The target is an ArsR family transcriptional regulator: MIAIQPRSAKHLVLSRLSDEPQTTASVLSRVQAQQVAALQAVPMSEDLLLRHLRVLMAAGYADSPEDDHWRLTDVGEIALEGLGIWRARRAGAVDVRLSLAGAP

The starting binder is a nanobody: DVQLVESGGGLVQAGGSLGLSCAASGTSISIADMGWYRQAPGKQREMVATSLSSGNSVYADSAKGRFTISRDNAKNTVYLQMNSLKPEDTAVYYCNYLYDGRNYGSEDYWGQGTQVTVSS

Folding the sequences together gives this model.
Amino acid sequence: MIAIQPRSAKHLVLSRLSDEPQTTASVLSRVQAQQVAALQAVPMSEDLLLRHLRVLMAAGYADSPEDDHWRLTDVGEIALEGLGIWRARRAGAVDVRLSLAGAP
Amino acid sequence: DVQLVESGGGLVQAGGSLGLSCAASGTSISIADMGWYRQAPGKQREMVATSLSSGNSVYADSAKGRFTISRDNAKNTVYLQMNSLKPEDTAVYYCNYLYDGRNYGSEDYWGQGTQVTVSS
Repeated sequence: MIAIQPRSAKHLVLSRLSDEPQTTASVLSRVQAQQVAALQAVPMSEDLLLRHLRVLMAAGYADSPEDDHWRLTDVGEIALEGLGIWRARRAGAVDVRLSLAGAP
Repeated sequence: DVQLVESGGGLVQAGGSLGLSCAASGTSISIADMGWYRQAPGKQREMVATSLSSGNSVYADSAKGRFTISRDNAKNTVYLQMNSLKPEDTAVYYCNYLYDGRNYGSEDYWGQGTQVTVSS
């Protein structure tokens, strides 16, 4: 199982996927919206997003059920929950996945 | 300054083997995802293999079973062993450094490429 570093770009991308397939444009918009909320100066490019998505797909955390669509897998959801649980134990909260920028 | 220098390209007959190297300087590869990409004339650049900083490797379908990516963090070098080469593998092969850092930042560097030509 490939480890995702907390607050990495792959973590951000993973956190913006869902079990409903989304277009690349939709995922990019959601990633960039979270970057704005976290006061990041440089928005992720589509090229960089696609490279992260291909790695997440090769790891089994995402799949592409139809062209230009990306979906969180059950394994990817477990990986994402593990990242949230790790933060929840430190913060004393039940679940802090909504704050993947690490602002508890 | 980060530099990536590919070597090992050349002309090889179909069915043959070739090993590529990418020596990095100005940064440590131990923290980065190191990749091999290729671009054939008239085609888009495509991923061939990626060695993740975590120690795992991922491959494109076209490379699985024939190509092996490896890294030597102590030598700051990443390798691509290519076996059972086909004319379709003819391309310029590029080394890529991608640091997937904290605070959602990334550092992305490319080498100048090395030509691989597979004759039938």

Residues are numbered sequentially along each chain, not by an antibody scheme. The site includes the target's N-terminal stretch and a helical face running from Leu48 to Ala59. At the outset, binder Asp33 and Asp100 form salt bridges with target Lys10, and binder Asp108 forms one with target Arg51. The binder's CDR2 loop lies against target Ile2, Val55 and Ala58, while CDR3 reaches target Arg7 through Lys10, Gln40 and Leu48.

Every structure and every effect on binding here is a computed judgement, not a measurement. Each step makes substitutions in the parent, the best binder so far, and is compared with it.

Problem: State how glycine in place of Asn103, in CDR3, alters the predicted interaction with the target.

Solution: The predicted interaction is greatly enhanced, and this variant becomes the parent. The asparagine's backbone hydrogen-bonds to target Arg7 and Gln40, whereas the glycine only brushes a few target residues, including Ala9 and Gln40. Binder Tyr104 also loses its contacts with target Arg7. These losses do not explain the gain; glycine, having no side chain, may let the loop bend more comfortably.

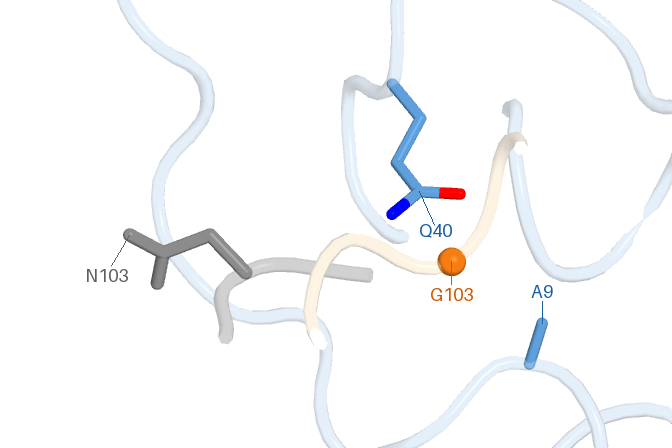
Glycine (orange) in place of Asn103 (gray, overlaid on the new pose), with target Ala9 and Gln40 (blue). Dashes in these pictures mark polar contacts in a single prediction; some don't hold up in repeat predictions, and the text doesn't count them.

Problem: What verdict would you give serine in place of Asn56 in CDR2, with tyrosines in place of Leu98 and Arg102 in CDR3?

Solution: Favourable; predicted binding goes up, and all three pass into the new parent. Ser56 keeps the asparagine's contact with target Ile2 and its hydrogen bond to the target's Ala3 backbone. Tyr98 retains target Leu48 and adds His52, plausibly because a ring spans more of the helix. Tyr102 trades a backbone hydrogen bond to target Gln40 for packing against Arg7, Ser8 and Arg89.

As the pose shifts, binder Asp100 loses its salt bridge to target Lys10, binder Leu52 settles against that lysine, and binder Tyr104 hydrogen-bonds to the target's Arg89 backbone. This step alone cannot divide the credit.

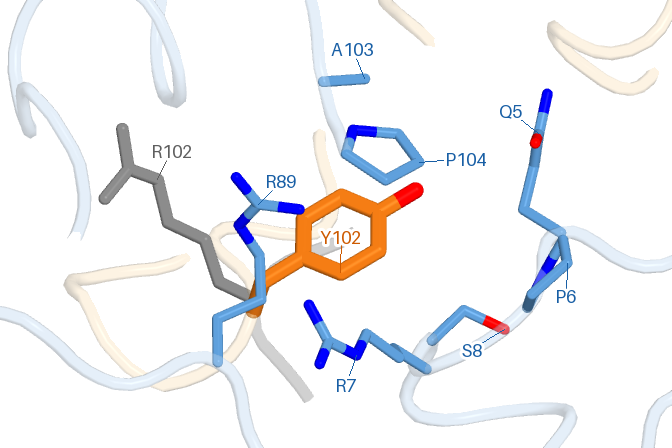
Tyrosine in place of Arg102, with target Arg7, Ser8 and Arg89.

Problem: Does the variant with serine in place of Gly103 hold on to the target more tightly?

Solution: Seemingly not; its modelled grip loosens, and the parent stays. The glycine only grazes target Gln40. Serine gains a hydrogen bond to the target's Arg89 backbone, but binder Tyr104 loses its own bond there, suggesting that even a small side chain disturbs its neighbour.

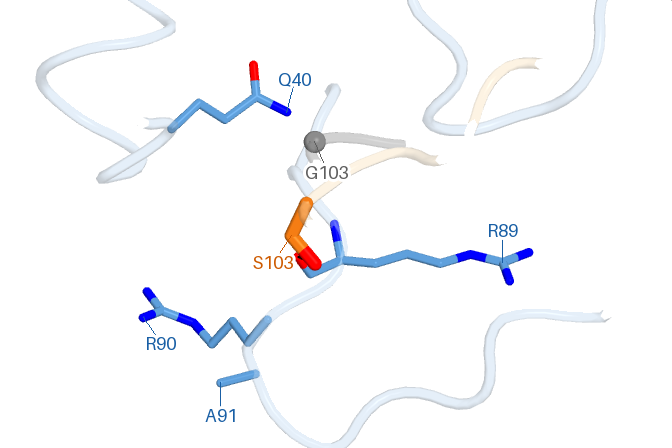
Serine in place of Gly103, with target Gln40, Arg89, Arg90 and Ala91.

Problem: Does a variant with asparagine in place of Ser56, aspartate in place of Tyr98 and leucine in place of Tyr99 outperform the parent?

Solution: No, it is predicted to underperform badly and is dropped. Asn56 touches target Ala3 but lacks the serine's hydrogen bond and Ile2 contact. Asp98 leaves target Leu48 and His52 for a salt bridge with Lys10, Leu99 loses a faint contact with target Ala101, and the pose shifts. The new charge pair apparently cannot make up for these losses.

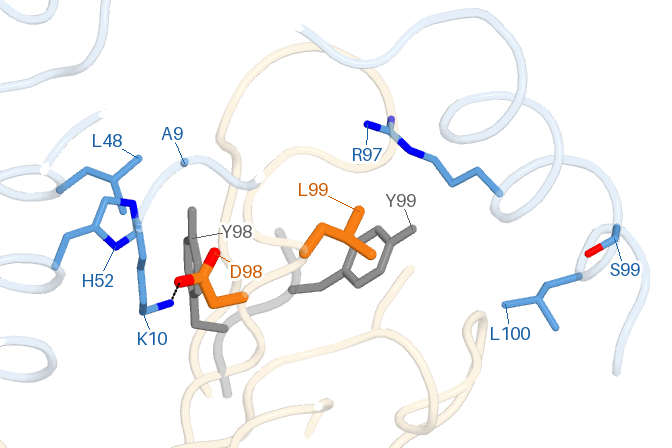
Aspartate in place of Tyr98 and leucine in place of Tyr99, with target Lys10, Leu48 and His52.

Problem: Does phenylalanine in place of Leu52, in CDR2, hurt binding?

Solution: Yes, it hurts predicted binding severely, so leucine stays. Leucine rests against target Lys10, while the ring meets target Ile2 and Val55. Binder Ser54 loses its hold on target Ala3, and binder Ser56 its contact with target Ile2. The extra bulk probably pries CDR2 away from the target's N-terminus.

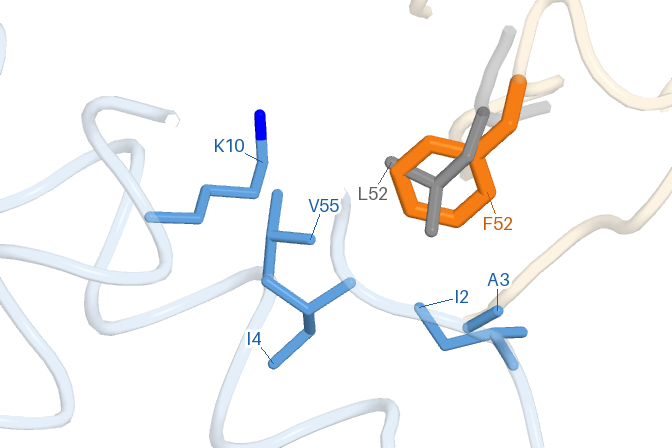
Phenylalanine in place of Leu52, with target Ile2, Ala3, Lys10 and Val55.

Problem: Is binding lower or higher with tyrosine in place of Asp33 in CDR1, arginine in place of Ser53 in CDR2 and phenylalanine in place of Tyr99 in CDR3?

Solution: Much lower, by prediction, and the parent stands. Tyr33 loses the salt bridge to target Lys10 and finds no lasting partner. The binder docks differently: positions 53 and 99, formerly skimming target Gln5 and Ala101, now lie near target Ser18, with Phe99 also against target Arg16 and Arg30. Losing a charged anchor may contribute to the move.

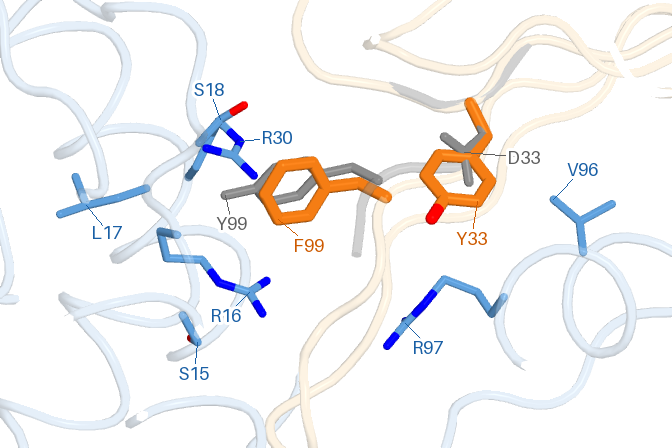
Phenylalanine in place of Tyr99 and tyrosine in place of Asp33, the parent overlaid on the new pose, with target Arg16, Ser18 and Arg30.

Problem: State how tryptophan in place of Tyr98 alters the interaction.

Solution: The computed interaction is greatly diminished, and tyrosine is kept. Tyrosine lies against target Leu48 and His52, but the variant cannot be placed reliably, so its contacts are unknown. The double ring may be too large for this spot.

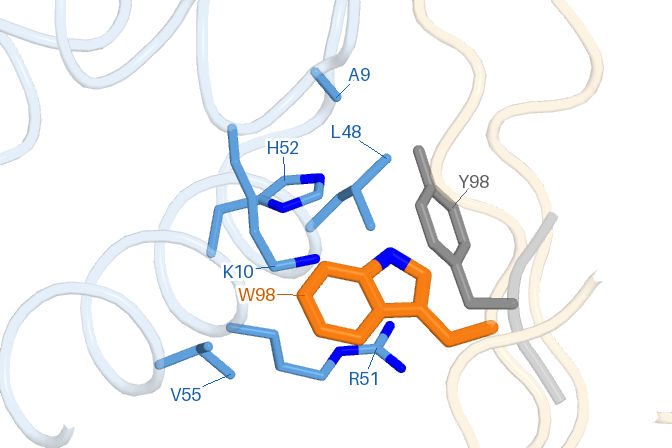
Tryptophan in place of Tyr98, with target Leu48, Arg51 and His52.

Problem: What verdict would you give asparagine in place of Ser56 on its own?

Solution: Unfavourable; predicted binding goes down, and serine remains. Both residues touch target Ile2 and bond to the Ala3 backbone, so the difference seems to lie with their neighbours. Binder Ser54 loses target Ala3 and binder Leu52 loses target Lys10, while new contacts form with target Arg54 and Arg90. This reversal shows that serine itself contributes, perhaps because its small size lets CDR2 sit snugly.

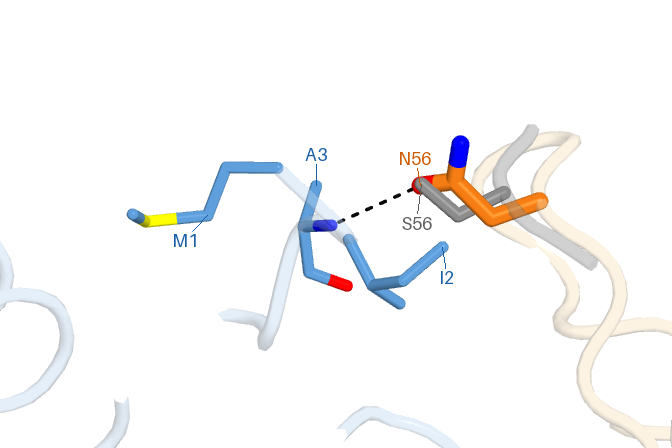
Asparagine in place of Ser56, with target Met1, Ile2 and Ala3.

Problem: Does the binder hold on more tightly with threonine in place of Ser54, proline in place of Tyr59 and threonine in place of Asp100?

Solution: Seemingly not; its predicted grip loosens greatly, and the parent is retained. In the parent, Ser54 and Asp100 hydrogen-bond to the target backbone at Ala3 and Ala9, while Tyr59 just reaches target Ala58. The variant has no dependable pose. Branched threonines could upset those bonds, or proline could distort the binder's backbone.

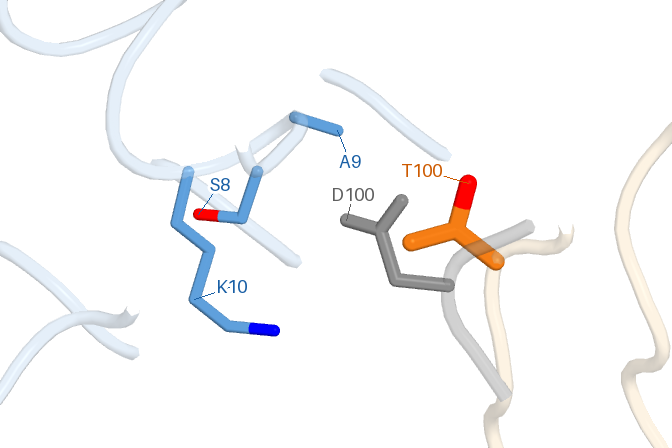
Threonine in place of Asp100, overlaid on the parent's pose, with target Ser8, Ala9 and Lys10.

Problem: Does a variant with tyrosine in place of Asp33, glutamate in place of Val58 and phenylalanine in place of Tyr104 outperform the parent?

Solution: No, its computed binding falls far short, and it is set aside. The substitutions remove the charge paired with target Lys10, put a charge where valine meets nonpolar target Ile2, Ala58 and Ala59, and strip the hydroxyl from a residue that bonds to the target backbone at Arg89 and Ala91. Any could be costly, and no trustworthy structure emerges to say which.

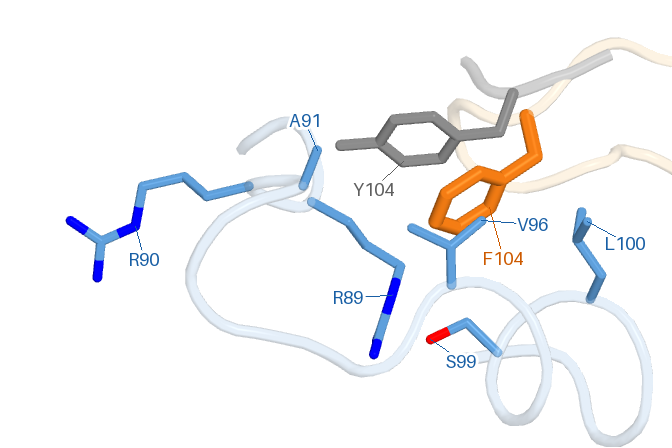
Phenylalanine in place of Tyr104, overlaid on the parent's pose, with target Arg89, Arg90 and Ala91.

Problem: Do threonine in place of Ser53, phenylalanine in place of Ser54 and tryptophan in place of Tyr102 hurt binding?

Solution: Yes, predicted binding suffers greatly, and none is kept. The parent's Ser53 brushes target Gln5, its Ser54 fits against target Ala3 and Gln5, and its Tyr102 covers target Arg7, Ser8 and Arg89. Larger side chains may crowd this stretch, though the variant's placement is too uncertain to tell.

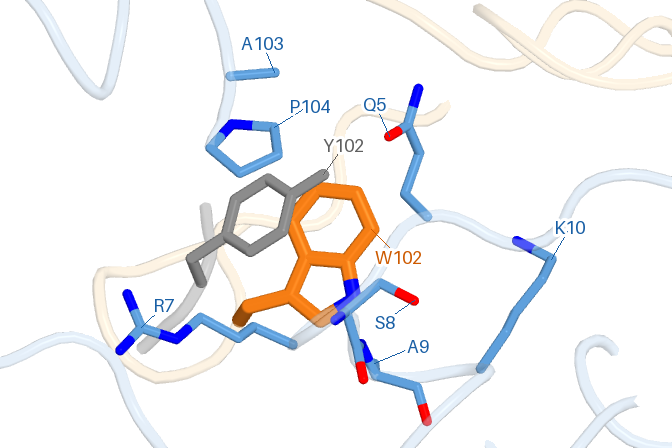
Tryptophan in place of Tyr102, overlaid on the parent's pose, with target Gln5, Arg7 and Ser8.

Problem: Is binding lower or higher with methionine in place of Tyr98?

Solution: Far lower in the prediction, so tyrosine stays. Methionine still touches target Leu48 and His52, but the pose shifts. Binder Asp100 gains bonds to the target backbone, while binder Leu52 leaves target Lys10 and binder Tyr104 loses its bond to target Arg89. A flexible chain may reach the same partners without positioning the binder as tyrosine does.

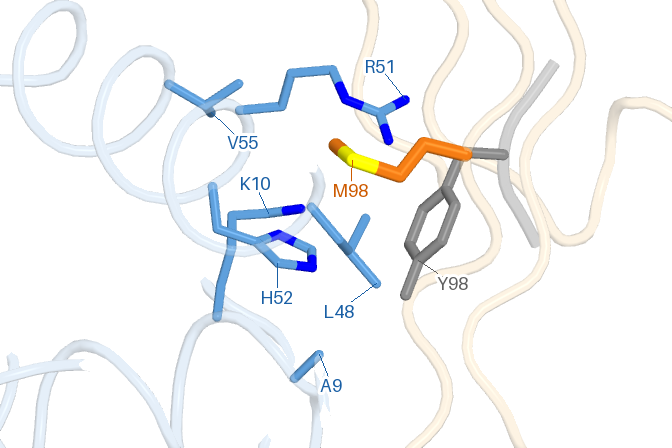
Methionine in place of Tyr98, with target Lys10, Leu48 and His52.

Problem: State how tyrosine in place of Asp108, in CDR3, alters the interaction.

Solution: The modelled interaction is sharply diminished, and aspartate is retained. A neutral ring cannot reproduce the salt bridge to target Arg51, and the variant finds no convincing way to dock. That charge pair is probably an anchor, although added bulk may also matter.

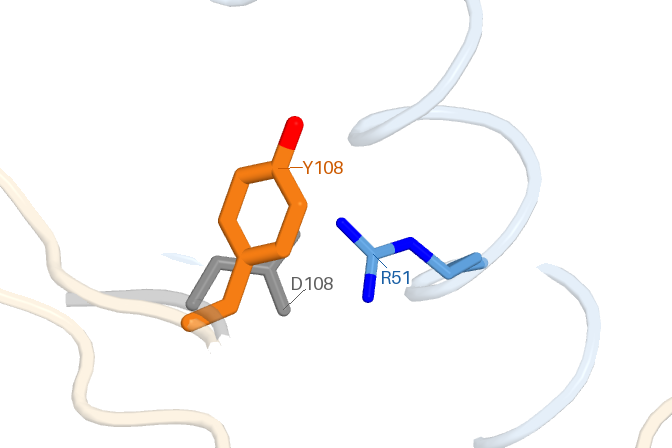
Tyrosine in place of Asp108, overlaid on the parent's pose, with target Arg51.

Problem: What verdict would you give tyrosine in place of Asp100, also in CDR3?

Solution: Strongly unfavourable; predicted binding plunges, and the parent stands. Aspartate tucks against target Ser8 and hydrogen-bonds to the Ala9 backbone. The variant's contacts cannot be assigned reliably, but a short carboxylate likely suits this exposed backbone better than a long aromatic group.

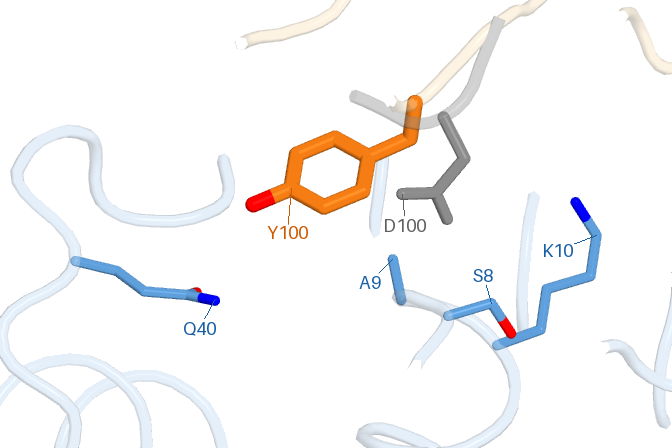
Tyrosine in place of Asp100, overlaid on the parent's pose, with target Ser8, Ala9 and Lys10.

Problem: Does a variant with isoleucine in place of Leu52, phenylalanine in place of Tyr98 and leucine in place of Gly103 hold on more tightly?

Solution: Seemingly not; its expected grip is far looser, and it is discarded. With no settled pose, the fate of the parent's packing against target Lys10, Leu48 and His52 is unknown. Leucine at 103 is a suspect, since asparagine and serine both trail glycine there, so this step cannot show whether Tyr98 needs its hydroxyl.

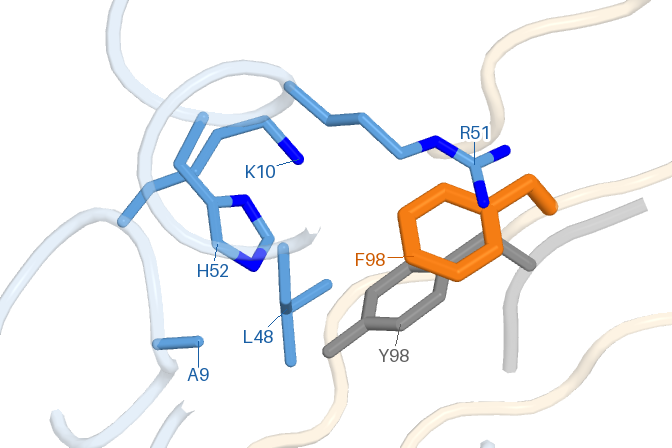
Phenylalanine in place of Tyr98, with target Leu48, Arg51 and His52.

Problem: Does the variant with histidine in place of Tyr98 outperform the parent?

Solution: No, it is predicted to underperform by a wide margin and is not adopted. Histidine keeps the contact with target Leu48 but loses target His52. The smaller, more polar ring apparently covers too little of the helix.

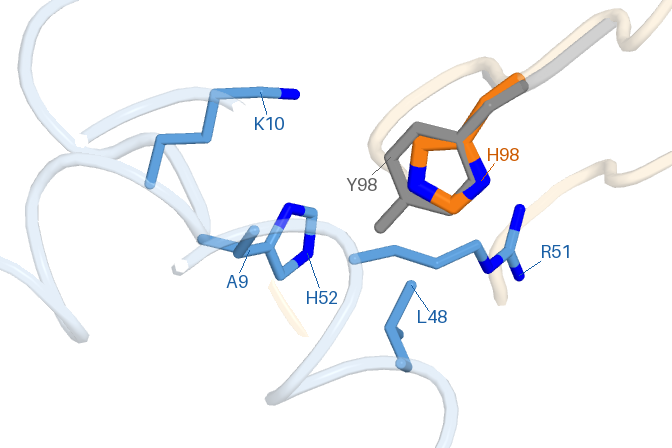
Histidine in place of Tyr98, with target Leu48 and His52.

Problem: Do tryptophan in place of Thr50 in CDR2, leucine in place of Asp100 and tyrosine in place of Gly101 hurt binding?

Solution: Yes, computed binding is badly hurt, and the parent is unchanged. Its Thr50 meets target Val55, its Asp100 bonds to the target's Ala9 backbone, and its Gly101 has no regular partner. The variant's position is unresolved. Leucine's side chain cannot hydrogen-bond and all three residues add bulk, so several causes are possible.

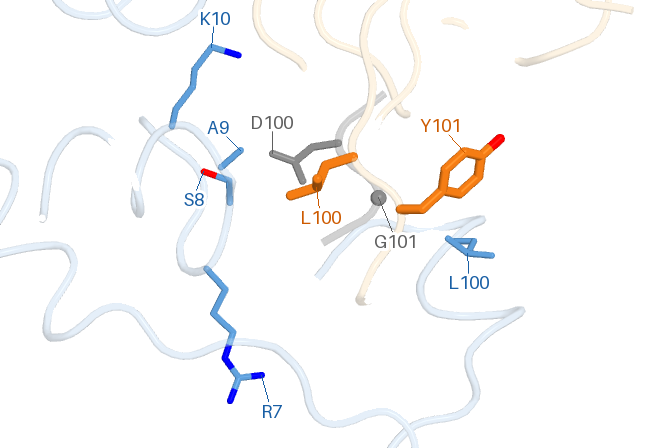
Leucine in place of Asp100 and tyrosine in place of Gly101, overlaid on the parent's pose, with target Arg7 through Lys10.

Problem: Is binding lower or higher with phenylalanine in place of Thr50, asparagine in place of Tyr99 and serine in place of Gly101?

Solution: Much lower, as modelled, so the parent stays. Phe50 meets target Val55 as threonine does, while Asn99 and Ser101 make no consistent contact. The pose shifts, parting binder Leu52 from target Lys10 and binder Tyr102 from target Arg7 and Ser8. The ring may act as a wedge, or the other substitutions may reshape CDR3.

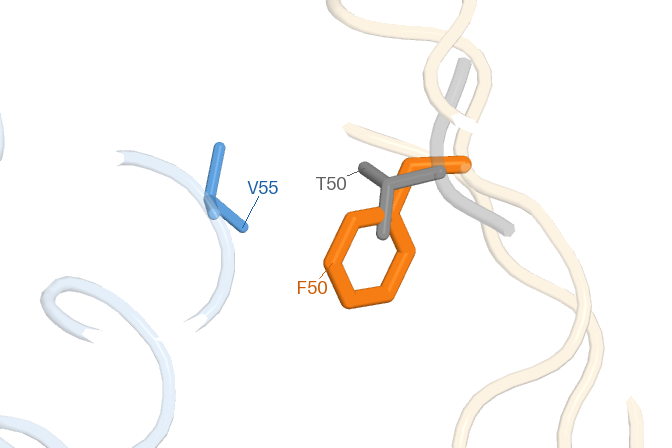
Phenylalanine in place of Thr50, with target Val55.

The best design overall carries glycine in place of Asn103, serine in place of Asn56, and tyrosines in place of Leu98 and Arg102. Its interface is modelled with confidence, and it is predicted to bind far better than the starting nanobody.

Its sequence is: DVQLVESGGGLVQAGGSLGLSCAASGTSISIADMGWYRQAPGKQREMVATSLSSGSSVYADSAKGRFTISRDNAKNTVYLQMNSLKPEDTAVYYCNYYYDGYGYGSEDYWGQGTQVTVSS

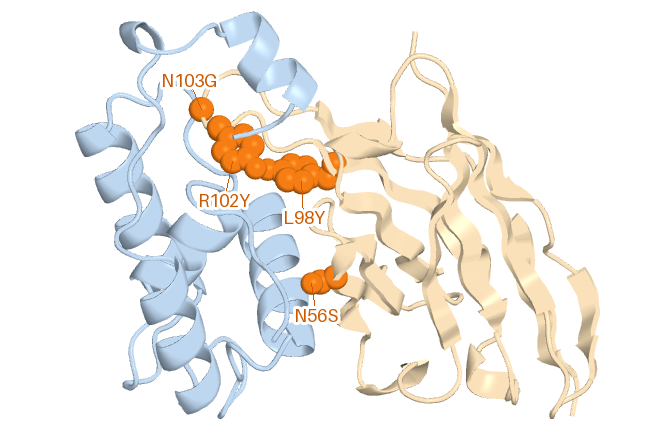
The whole final complex, with the target pale blue, the binder pale orange and the side chains that differ from the start as orange spheres.

Against this target, the predictions favour acidic residues at binder positions 33 and 108, facing target Lys10 and Arg51, with the evidence more direct for Asp108. On the helical face, they favour tyrosine at 98 to span target Leu48 and His52, well ahead of tryptophan, methionine or histidine. Binder Tyr37, Thr50 and Val58 complete the packing there.

Along the target's N-terminal stretch, they favour compact side chains: binder Ser54, Ser56 and Asp100 to hydrogen-bond with its backbone, and Leu52 to rest against its Lys10. In CDR3, glycine is preferred at 103, flanked by tyrosines that lie against the target around Arg7 and Arg89. The predictions argue against adding bulk to CDR2, replacing the interface aspartates, or buying a new contact at the expense of a neighbour's.